Mutations in a minibinder against an ExoP galactose-binding-like domain

The target is the ExoP galactose-binding-like domain-containing protein from Saccharopolyspora.

Target sequence: MREHRRNPLALAANGAEQSPLIKAAPAPGNNGLRVSWLDDQPGQFYLQTANQRDSIDLSSYVDNGGALVFDAVLHAPPPDDTAKIAVHCQYPCVAELPATSLFGGLPVEKQAAVKIPLSCFVSAGLDPRKVNTPFVVYSQRRMDVTFANVCIETGAADDADATSCTELR

Starting binder sequence: MNRELLKALAEKFPDYIVFIISNAGNGLLVILWDKEDSSSPSTVEVSESDTVEEVIEKIEEVLSQ

Modelled complex:
Amino acid sequence: MREHRRNPLALAANGAEQSPLIKAAPAPGNNGLRVSWLDDQPGQFYLQTANQRDSIDLSSYVDNGGALVFDAVLHAPPPDDTAKIAVHCQYPCVAELPATSLFGGLPVEKQAAVKIPLSCFVSAGLDPRKVNTPFVVYSQRRMDVTFANVCIETGAADDADATSCTELR
Amino acid sequence: MNRELLKALAEKFPDYIVFIISNAGNGLLVILWDKEDSSSPSTVEVSESDTVEEVIEKIEEVLSQ
């Protein structure tokens, strides 16, 4: 790639203004990153294209029952209605979904699969042809979650354990 | 399919954290973070039609740099 030095996860996890308030470190048990929001300051963990003008086209995944899929281990739930999960696309496009209930409903210290239909993000304003940030977790408060095995999977929106879009409020 | 590929890659490359992001018409982006140096991930573009073995070979080529 022409821009070899960019690292979206490292930049997001260490965001210059927020490094002391959010930590991301390898979780030894499940090939994941444990992300800890340490205080009541806003912070986000994200995967972003090295150049925000470069985009990923997810439209065929949207058309084929695609979902954002990951395993999560909840270590500490968010204390109130402050958490969001998002997919961003080229400015001014942003698709955020409230996620406090999603994360707070996960079993504590046990791995669980999360499957969020891409159509939920489309309904929230995503242009799936111009995605530059396919995975974002945001919180204004403390929260502690390990994210593992993040991918986008066709057909997963139809799985019985897929999240309903109405549950993301 | 991507979940199955991801499981195979996580088993083959246990020193890395692996994510897979799709790019319609342009295949898959396999993103690997070295657990000891996660500041600069490797990204490997592979075809959705590649076998697991072909994907592994492409990843090994990038990581051998």

All structures and binding effects here are model predictions, and experiments might show something different.

The first round makes G25A in a binder loop, where the glycine has no lasting contact with the target. The mutation is expected to help, and the result becomes the working design, the best so far and the base for further mutations. Alanine makes no lasting contact either, so the interface does not explain the gain, though a less flexible loop might.

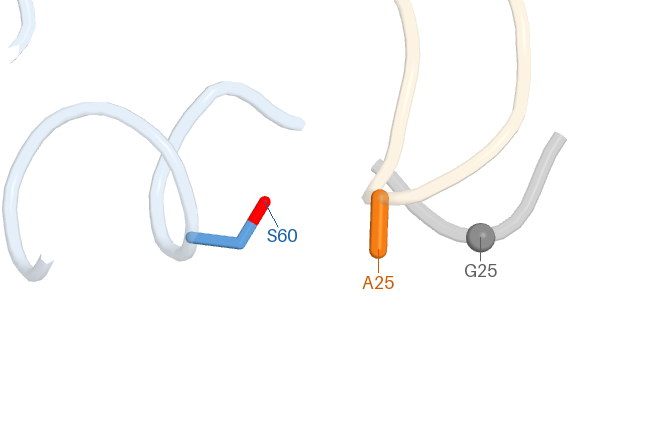
G25A near target S60, with the old side chain in gray, the new one in orange and target residues in blue. Only one of the repeated predictions is pictured each time, with dashes for its possible hydrogen bonds; some don't hold up in repeat predictions, and the text doesn't count them.

L6Y changes a leucine in the binder's first helix that rests against target N149 and C151. It is expected to hurt badly and is dropped. The binder can no longer be placed reliably on the target, perhaps because the aromatic ring is too large for the space leucine fills.

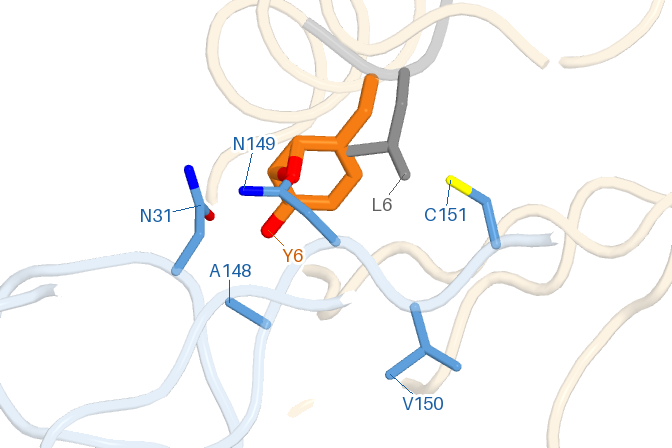
L6Y with target N31 and A148 through C151.

Next, I20V shortens a residue in the binder's first strand whose backbone hydrogen-bonds to that of target V150. This is expected to hurt, so isoleucine stays. The binding mode becomes uncertain. Valine has the same backbone groups, which suggests that the side chain helps hold the strand in position.

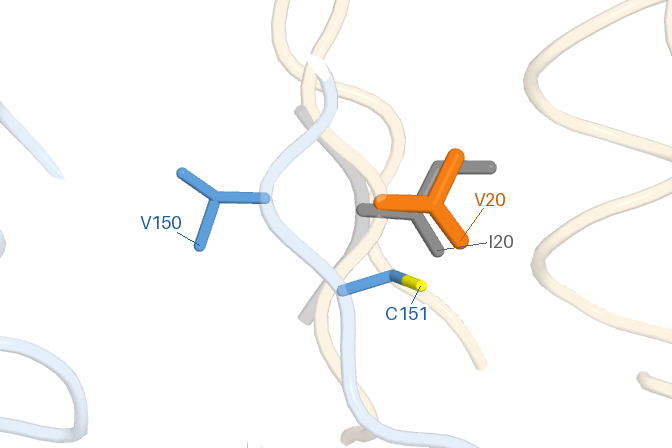
I20V beside target V150 and C151.

L28G/S39A alters two binder residues at the fringe of the interface: L28, in the second strand, grazes target Y61, and S39, in a loop, grazes target E17. The pair is expected to hurt and is set aside. No dependable arrangement of the complex emerges. Glycine could loosen the strand, but this round cannot separate the two mutations.

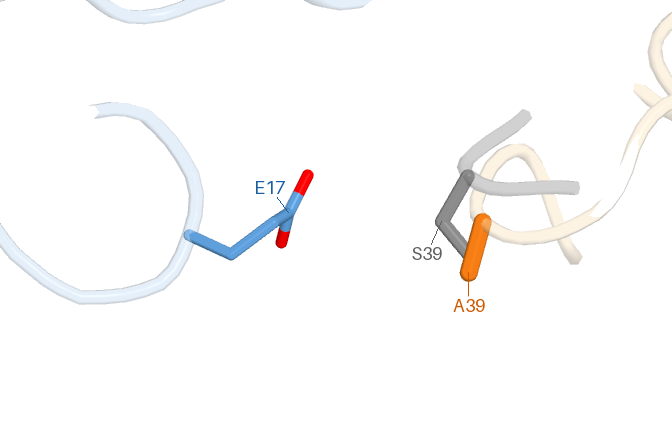
The S39A site of L28G/S39A, with target E17.

S39A is then tried alone, changing only the serine that brushes target E17. It too is expected to hurt, and serine is retained. Alanine has no persistent target contact. So faint an interaction hardly explains the loss, and the hydroxyl may instead support the binder's own loop.

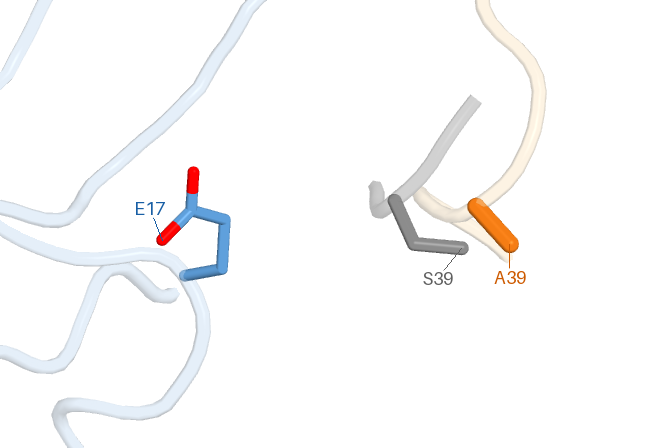
S39A alone, with target E17.

In L28I/S38G, the binder leucine that skims target Y61 changes together with a loop serine lying against target P26. The combination is expected to hurt and is not kept. The binder's placement is unreliable. Glycine may give up the P26 contact, or isoleucine may fit the strand less well.

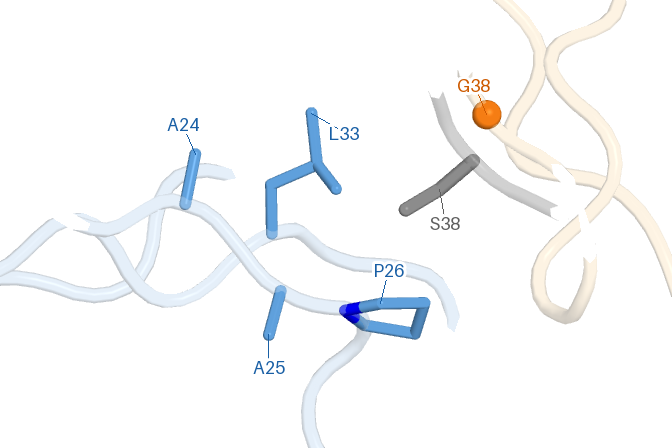
The S38G site of L28I/S38G, with target A24, A25, P26 and L33.

N2D acts at the start of the binder's first helix, where asparagine hydrogen-bonds to the backbone of target I152 and uses its own backbone to bond with target E153. This small substitution is expected to hurt a great deal, so N2 remains. The model finds no convincing docked position. Aspartate lacks the amide hydrogen-bond donor and brings negative charge near E153, and either could be responsible.

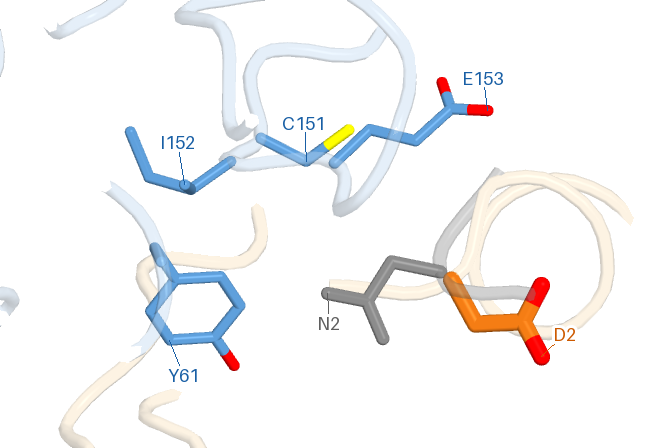
N2D among target Y61, C151, I152 and E153.

L28A/V62I combines another replacement of the binder leucine near target Y61 with a change at V62, a second-helix residue with no regular target contact. The pair is expected to hurt and is discarded, and the complex is again poorly defined. Every variant at position 28 has fared worse, hinting at a structural role for leucine, but each carried a second mutation.

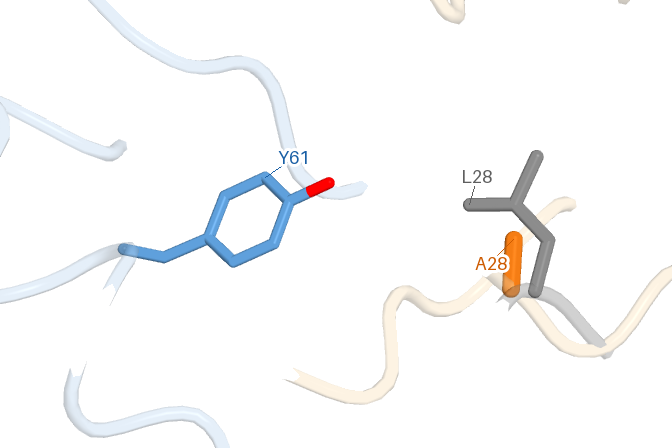
The L28A site of L28A/V62I, with target Y61.

F19L replaces a ring on the binder's first strand that nestles against target L47, A148 and V150. It is expected to hurt severely, and phenylalanine stays. With leucine the binder has no well-defined position. This nonpolar patch probably needs the breadth of the ring, and hydrophobicity alone seems insufficient.

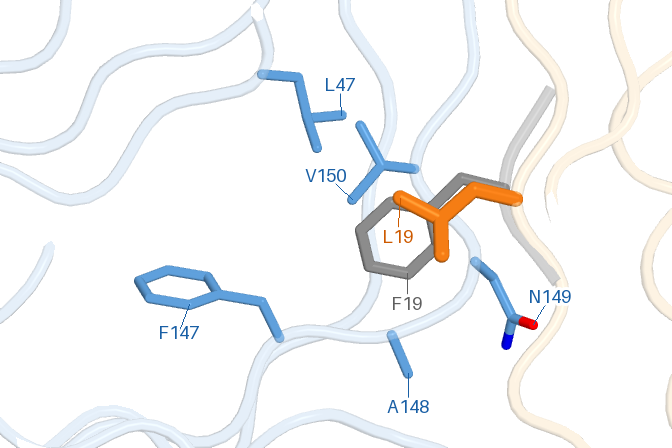
F19L with target L47 and F147 through V150.

I17V/S22P changes two more residues of that strand. Binder I17 sits against target P26, N31, G32 and L33, while binder S22 touches and hydrogen-bonds to target Y61. Together the mutations are expected to help greatly, and both enter the working design.

Valine keeps the neighbors isoleucine had. Proline gives up the hydrogen bond but packs against target L58, Y61 and I152. Elsewhere, binder F19 gains contact with target N149, and binder A24 loses its backbone bond to target D57. A rigid nonpolar ring plausibly suits the hydrophobic site around Y61 better than serine, although neither mutation is tested alone.

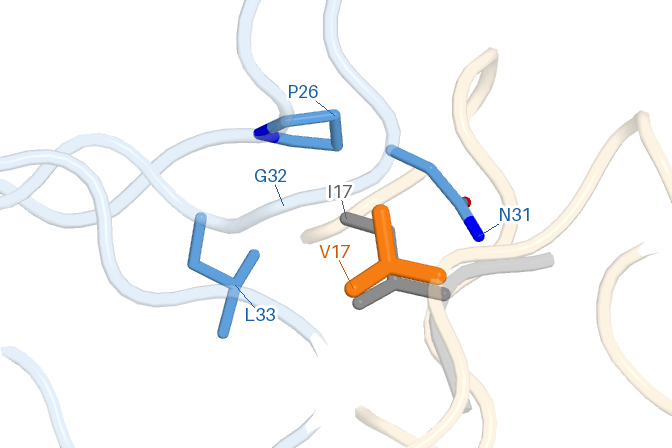
The I17V site of I17V/S22P, with target P26, N31, G32 and L33.

I20E puts a charge on the binder residue whose backbone pairs with target V150. The mutation is expected to hurt heavily and is rejected. The pairing survives and binder N2 now touches target C151, but N2 loses its hydrogen bond to target Y61, and binder N2 and R3 both lose their backbone bonds to target E153. Isoleucine may therefore help seat the first helix.

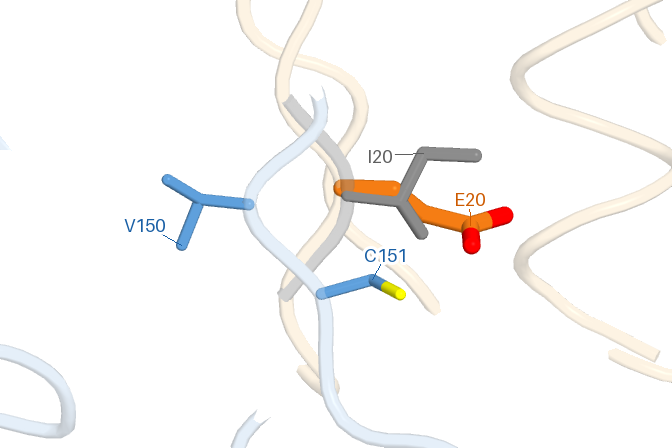
I20E beside target V150 and C151.

A24Y/E48M involves two binder loop residues, an alanine that just reaches target I56 and a glutamate hydrogen-bonded to target Y61. It is expected to make little difference, so the working design stands. Tyrosine finds no stable contact, methionine only brushes Y61, and binder R3 gains a salt bridge to target E153. The E48 bond looks dispensable, unless other changes offset its loss.

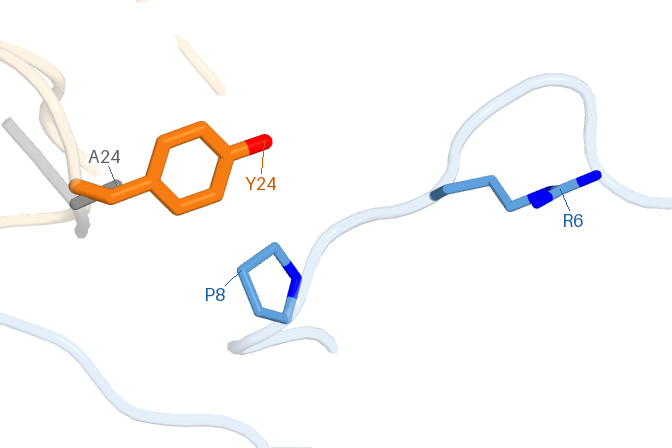
The A24Y site of A24Y/E48M, with target R6 and P8.

N2H/R3Y returns to the first helix. Binder N2 hydrogen-bonds to target Y61, E153 and the I152 backbone. Binder R3 lies against target V69, C151 and E153, bonds to E153 through its backbone and forms a salt bridge with target D159, though it is close to the like-charged target K115. The pair is expected to hurt and is left behind.

Histidine keeps the Y61 and E153 bonds but loses the one to I152. Tyrosine reaches target N149 and hydrogen-bonds to target D71, but cannot form the salt bridge. The added contacts and the removal of a repulsion apparently do not make up for these losses.

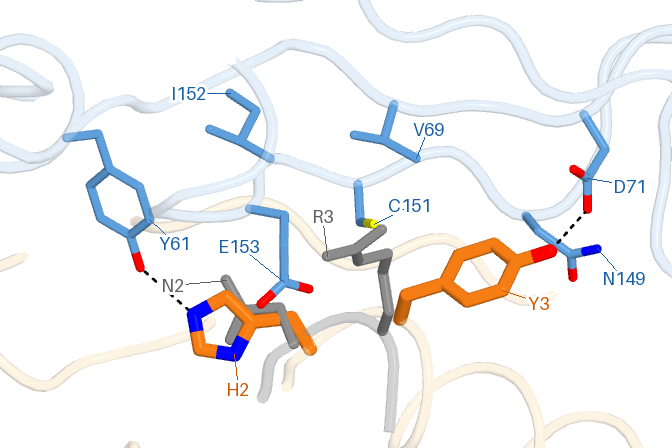
N2H/R3Y with target Y61, V69, D71, N149, C151, I152 and E153.

N2H/N23M makes the same change to the binder asparagine that bonds to target Y61, I152 and E153, along with one at binder N23, which lightly touches target I56. This is expected to hurt substantially, and neither mutation is kept. Histidine holds Y61 and touches target C151 but loses the I152 and E153 bonds. Methionine stays marginal, while binder I31 gains contact with target L9. Both histidine variants lack the I152 bond, a plausible shared cause that neither isolates.

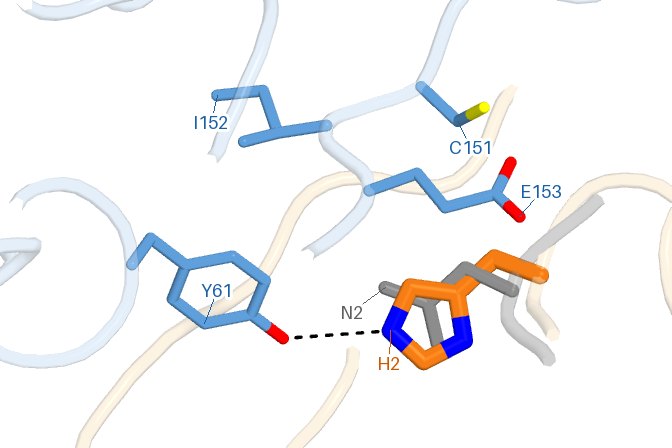
The N2H site of N2H/N23M, with target Y61, C151, I152 and E153.

W33F shrinks an aromatic residue in the binder's second strand that leans on target L33 and L47. It is expected to help and joins the working design. Phenylalanine keeps both leucines and also reaches target L11. Binder I20 adds a backbone bond to target I152, binder I21 packs against I152, and binder N23 settles onto target I56. Binder V17, F19 and I21 lose contact with target P26, A148 and L47, respectively. The smaller ring probably fits the leucine cluster better and lets the strands pair more fully.

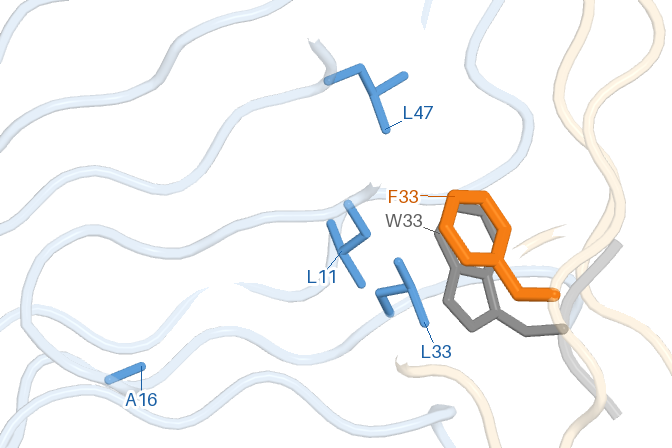
W33F with target L11, A16, L33 and L47.

T43V removes a hydroxyl in the binder's third strand, where threonine hydrogen-bonds to the backbone of target L9. It is expected neither to help nor to hurt, and is not adopted. Valine packs against target A10 instead, so similarly shaped side chains may trade a polar contact for a nonpolar one about evenly.

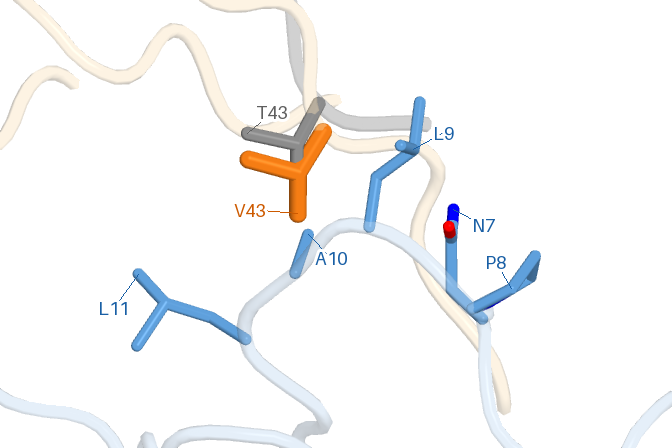
T43V beside target N7 through L11.

L6K/I20M replaces the binder leucine on target N149 and C151 and the binder isoleucine whose backbone pairs with target V150 and I152. The pair is expected to hurt sharply and is dropped. The binder shifts: lysine retains only N149, methionine pairs only with V150, and binder N2 loses its bonds to target Y61, I152 and E153. Binder F19 gains target L47 and A148, and binder K35 bonds to target N31, without making up the difference. Either long, flexible side chain could be unseating the helix.

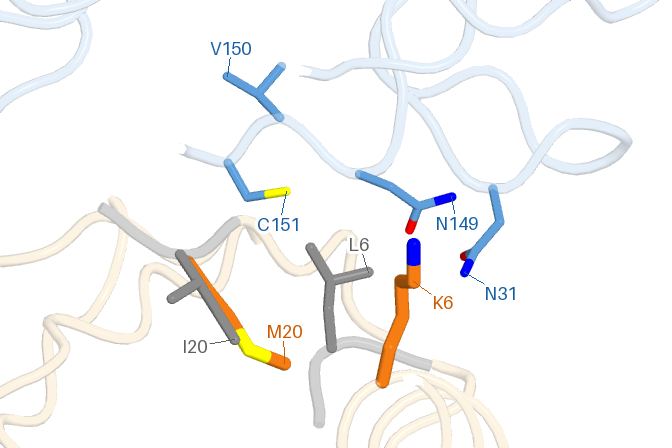
L6K/I20M with target N31, N149, V150 and C151.

F19N/F33W changes two binder phenylalanines, F19 on target L33 and V150, and F33 on target L11, L33 and L47. It is expected to hurt markedly, so both stay. Asparagine touches V150 and bonds to its backbone but leaves L33, and tryptophan keeps only L11. Among other rearrangements, binder A24 loses its backbone bond to target D57. Poorer coverage of the nonpolar surface is the likely cause, consistent with the earlier single mutations at both positions.

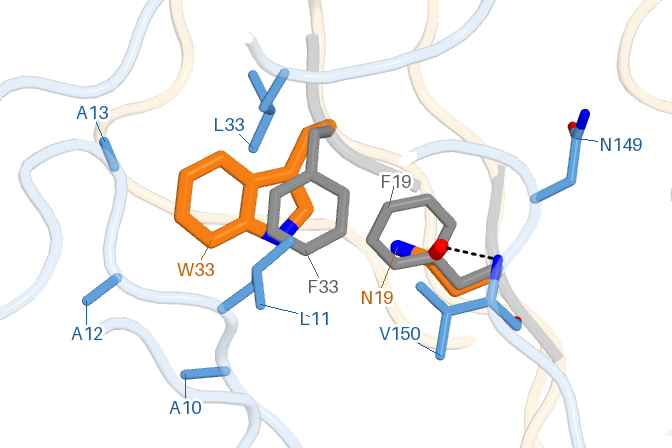
F19N/F33W with target A10 through A13, L33, N149 and V150.

A24N alters the binder loop residue whose backbone, in the working design, bonds to that of target D57. It is expected to leave binding about the same, and alanine is kept. Asparagine only grazes D57, binder M1 gains contact with target E153, and binder F33 loses target L47. As with A24Y/E48M, this position appears tolerant.

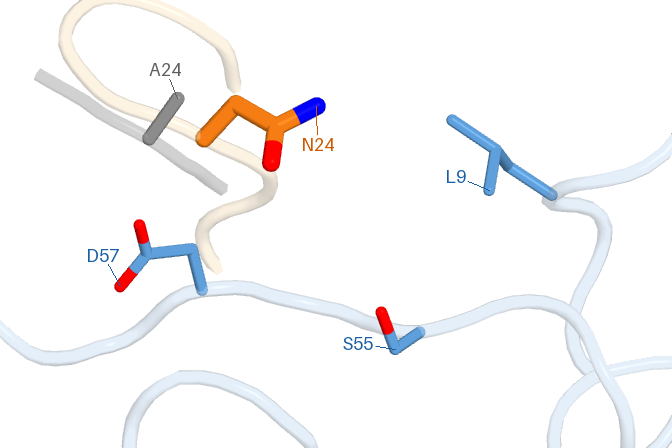
A24N with target L9, S55 and D57.

The best design overall carries I17V/S22P/G25A/W33F. It is predicted to bind much better than the starting design, and its interface is modelled with confidence.

Final binder sequence: MNRELLKALAEKFPDYVVFIIPNAANGLLVILFDKEDSSSPSTVEVSESDTVEEVIEKIEEVLSQ

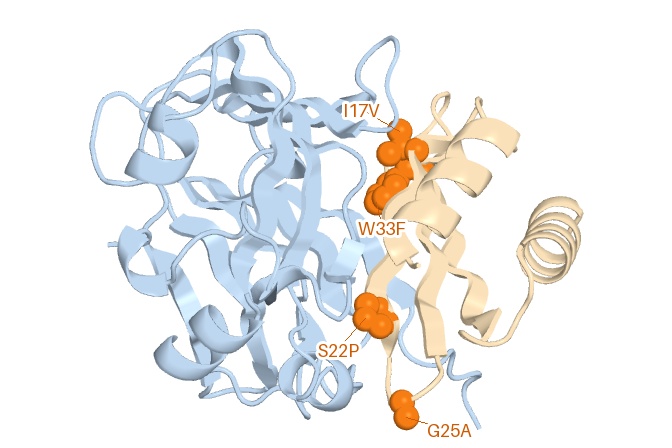
The final complex, with the target in pale blue, the binder in pale orange and the side chains that differ from the start as orange spheres.

The predictions favor a binder strand that pairs with the backbone of target V150 and I152, with isoleucine at binder position 20 and nonpolar packing around it. That means phenylalanine at 19 against target L33 and V150, and phenylalanine rather than tryptophan at 33 against target L11, L33 and L47. Proline at 22, against target L58, Y61 and I152, and valine at 17, against target N31 through L33, are favored as a pair. In the first helix, the preferred residues are asparagine at 2 for hydrogen bonds to target Y61 and I152, arginine at 3 for the acidic target E153 and D159, and leucine at 6 on target N149 and C151.

The models argue against acidic residues at binder positions 2 and 20, a smaller side chain at 19 or 20, and a bulky ring at 6. They also favor alanine at 25, serine at 39 and, less certainly, leucine at 28, although these make little direct contact. Binder positions 24, 43 and 48 accept the substitutions tried, with no predicted gain.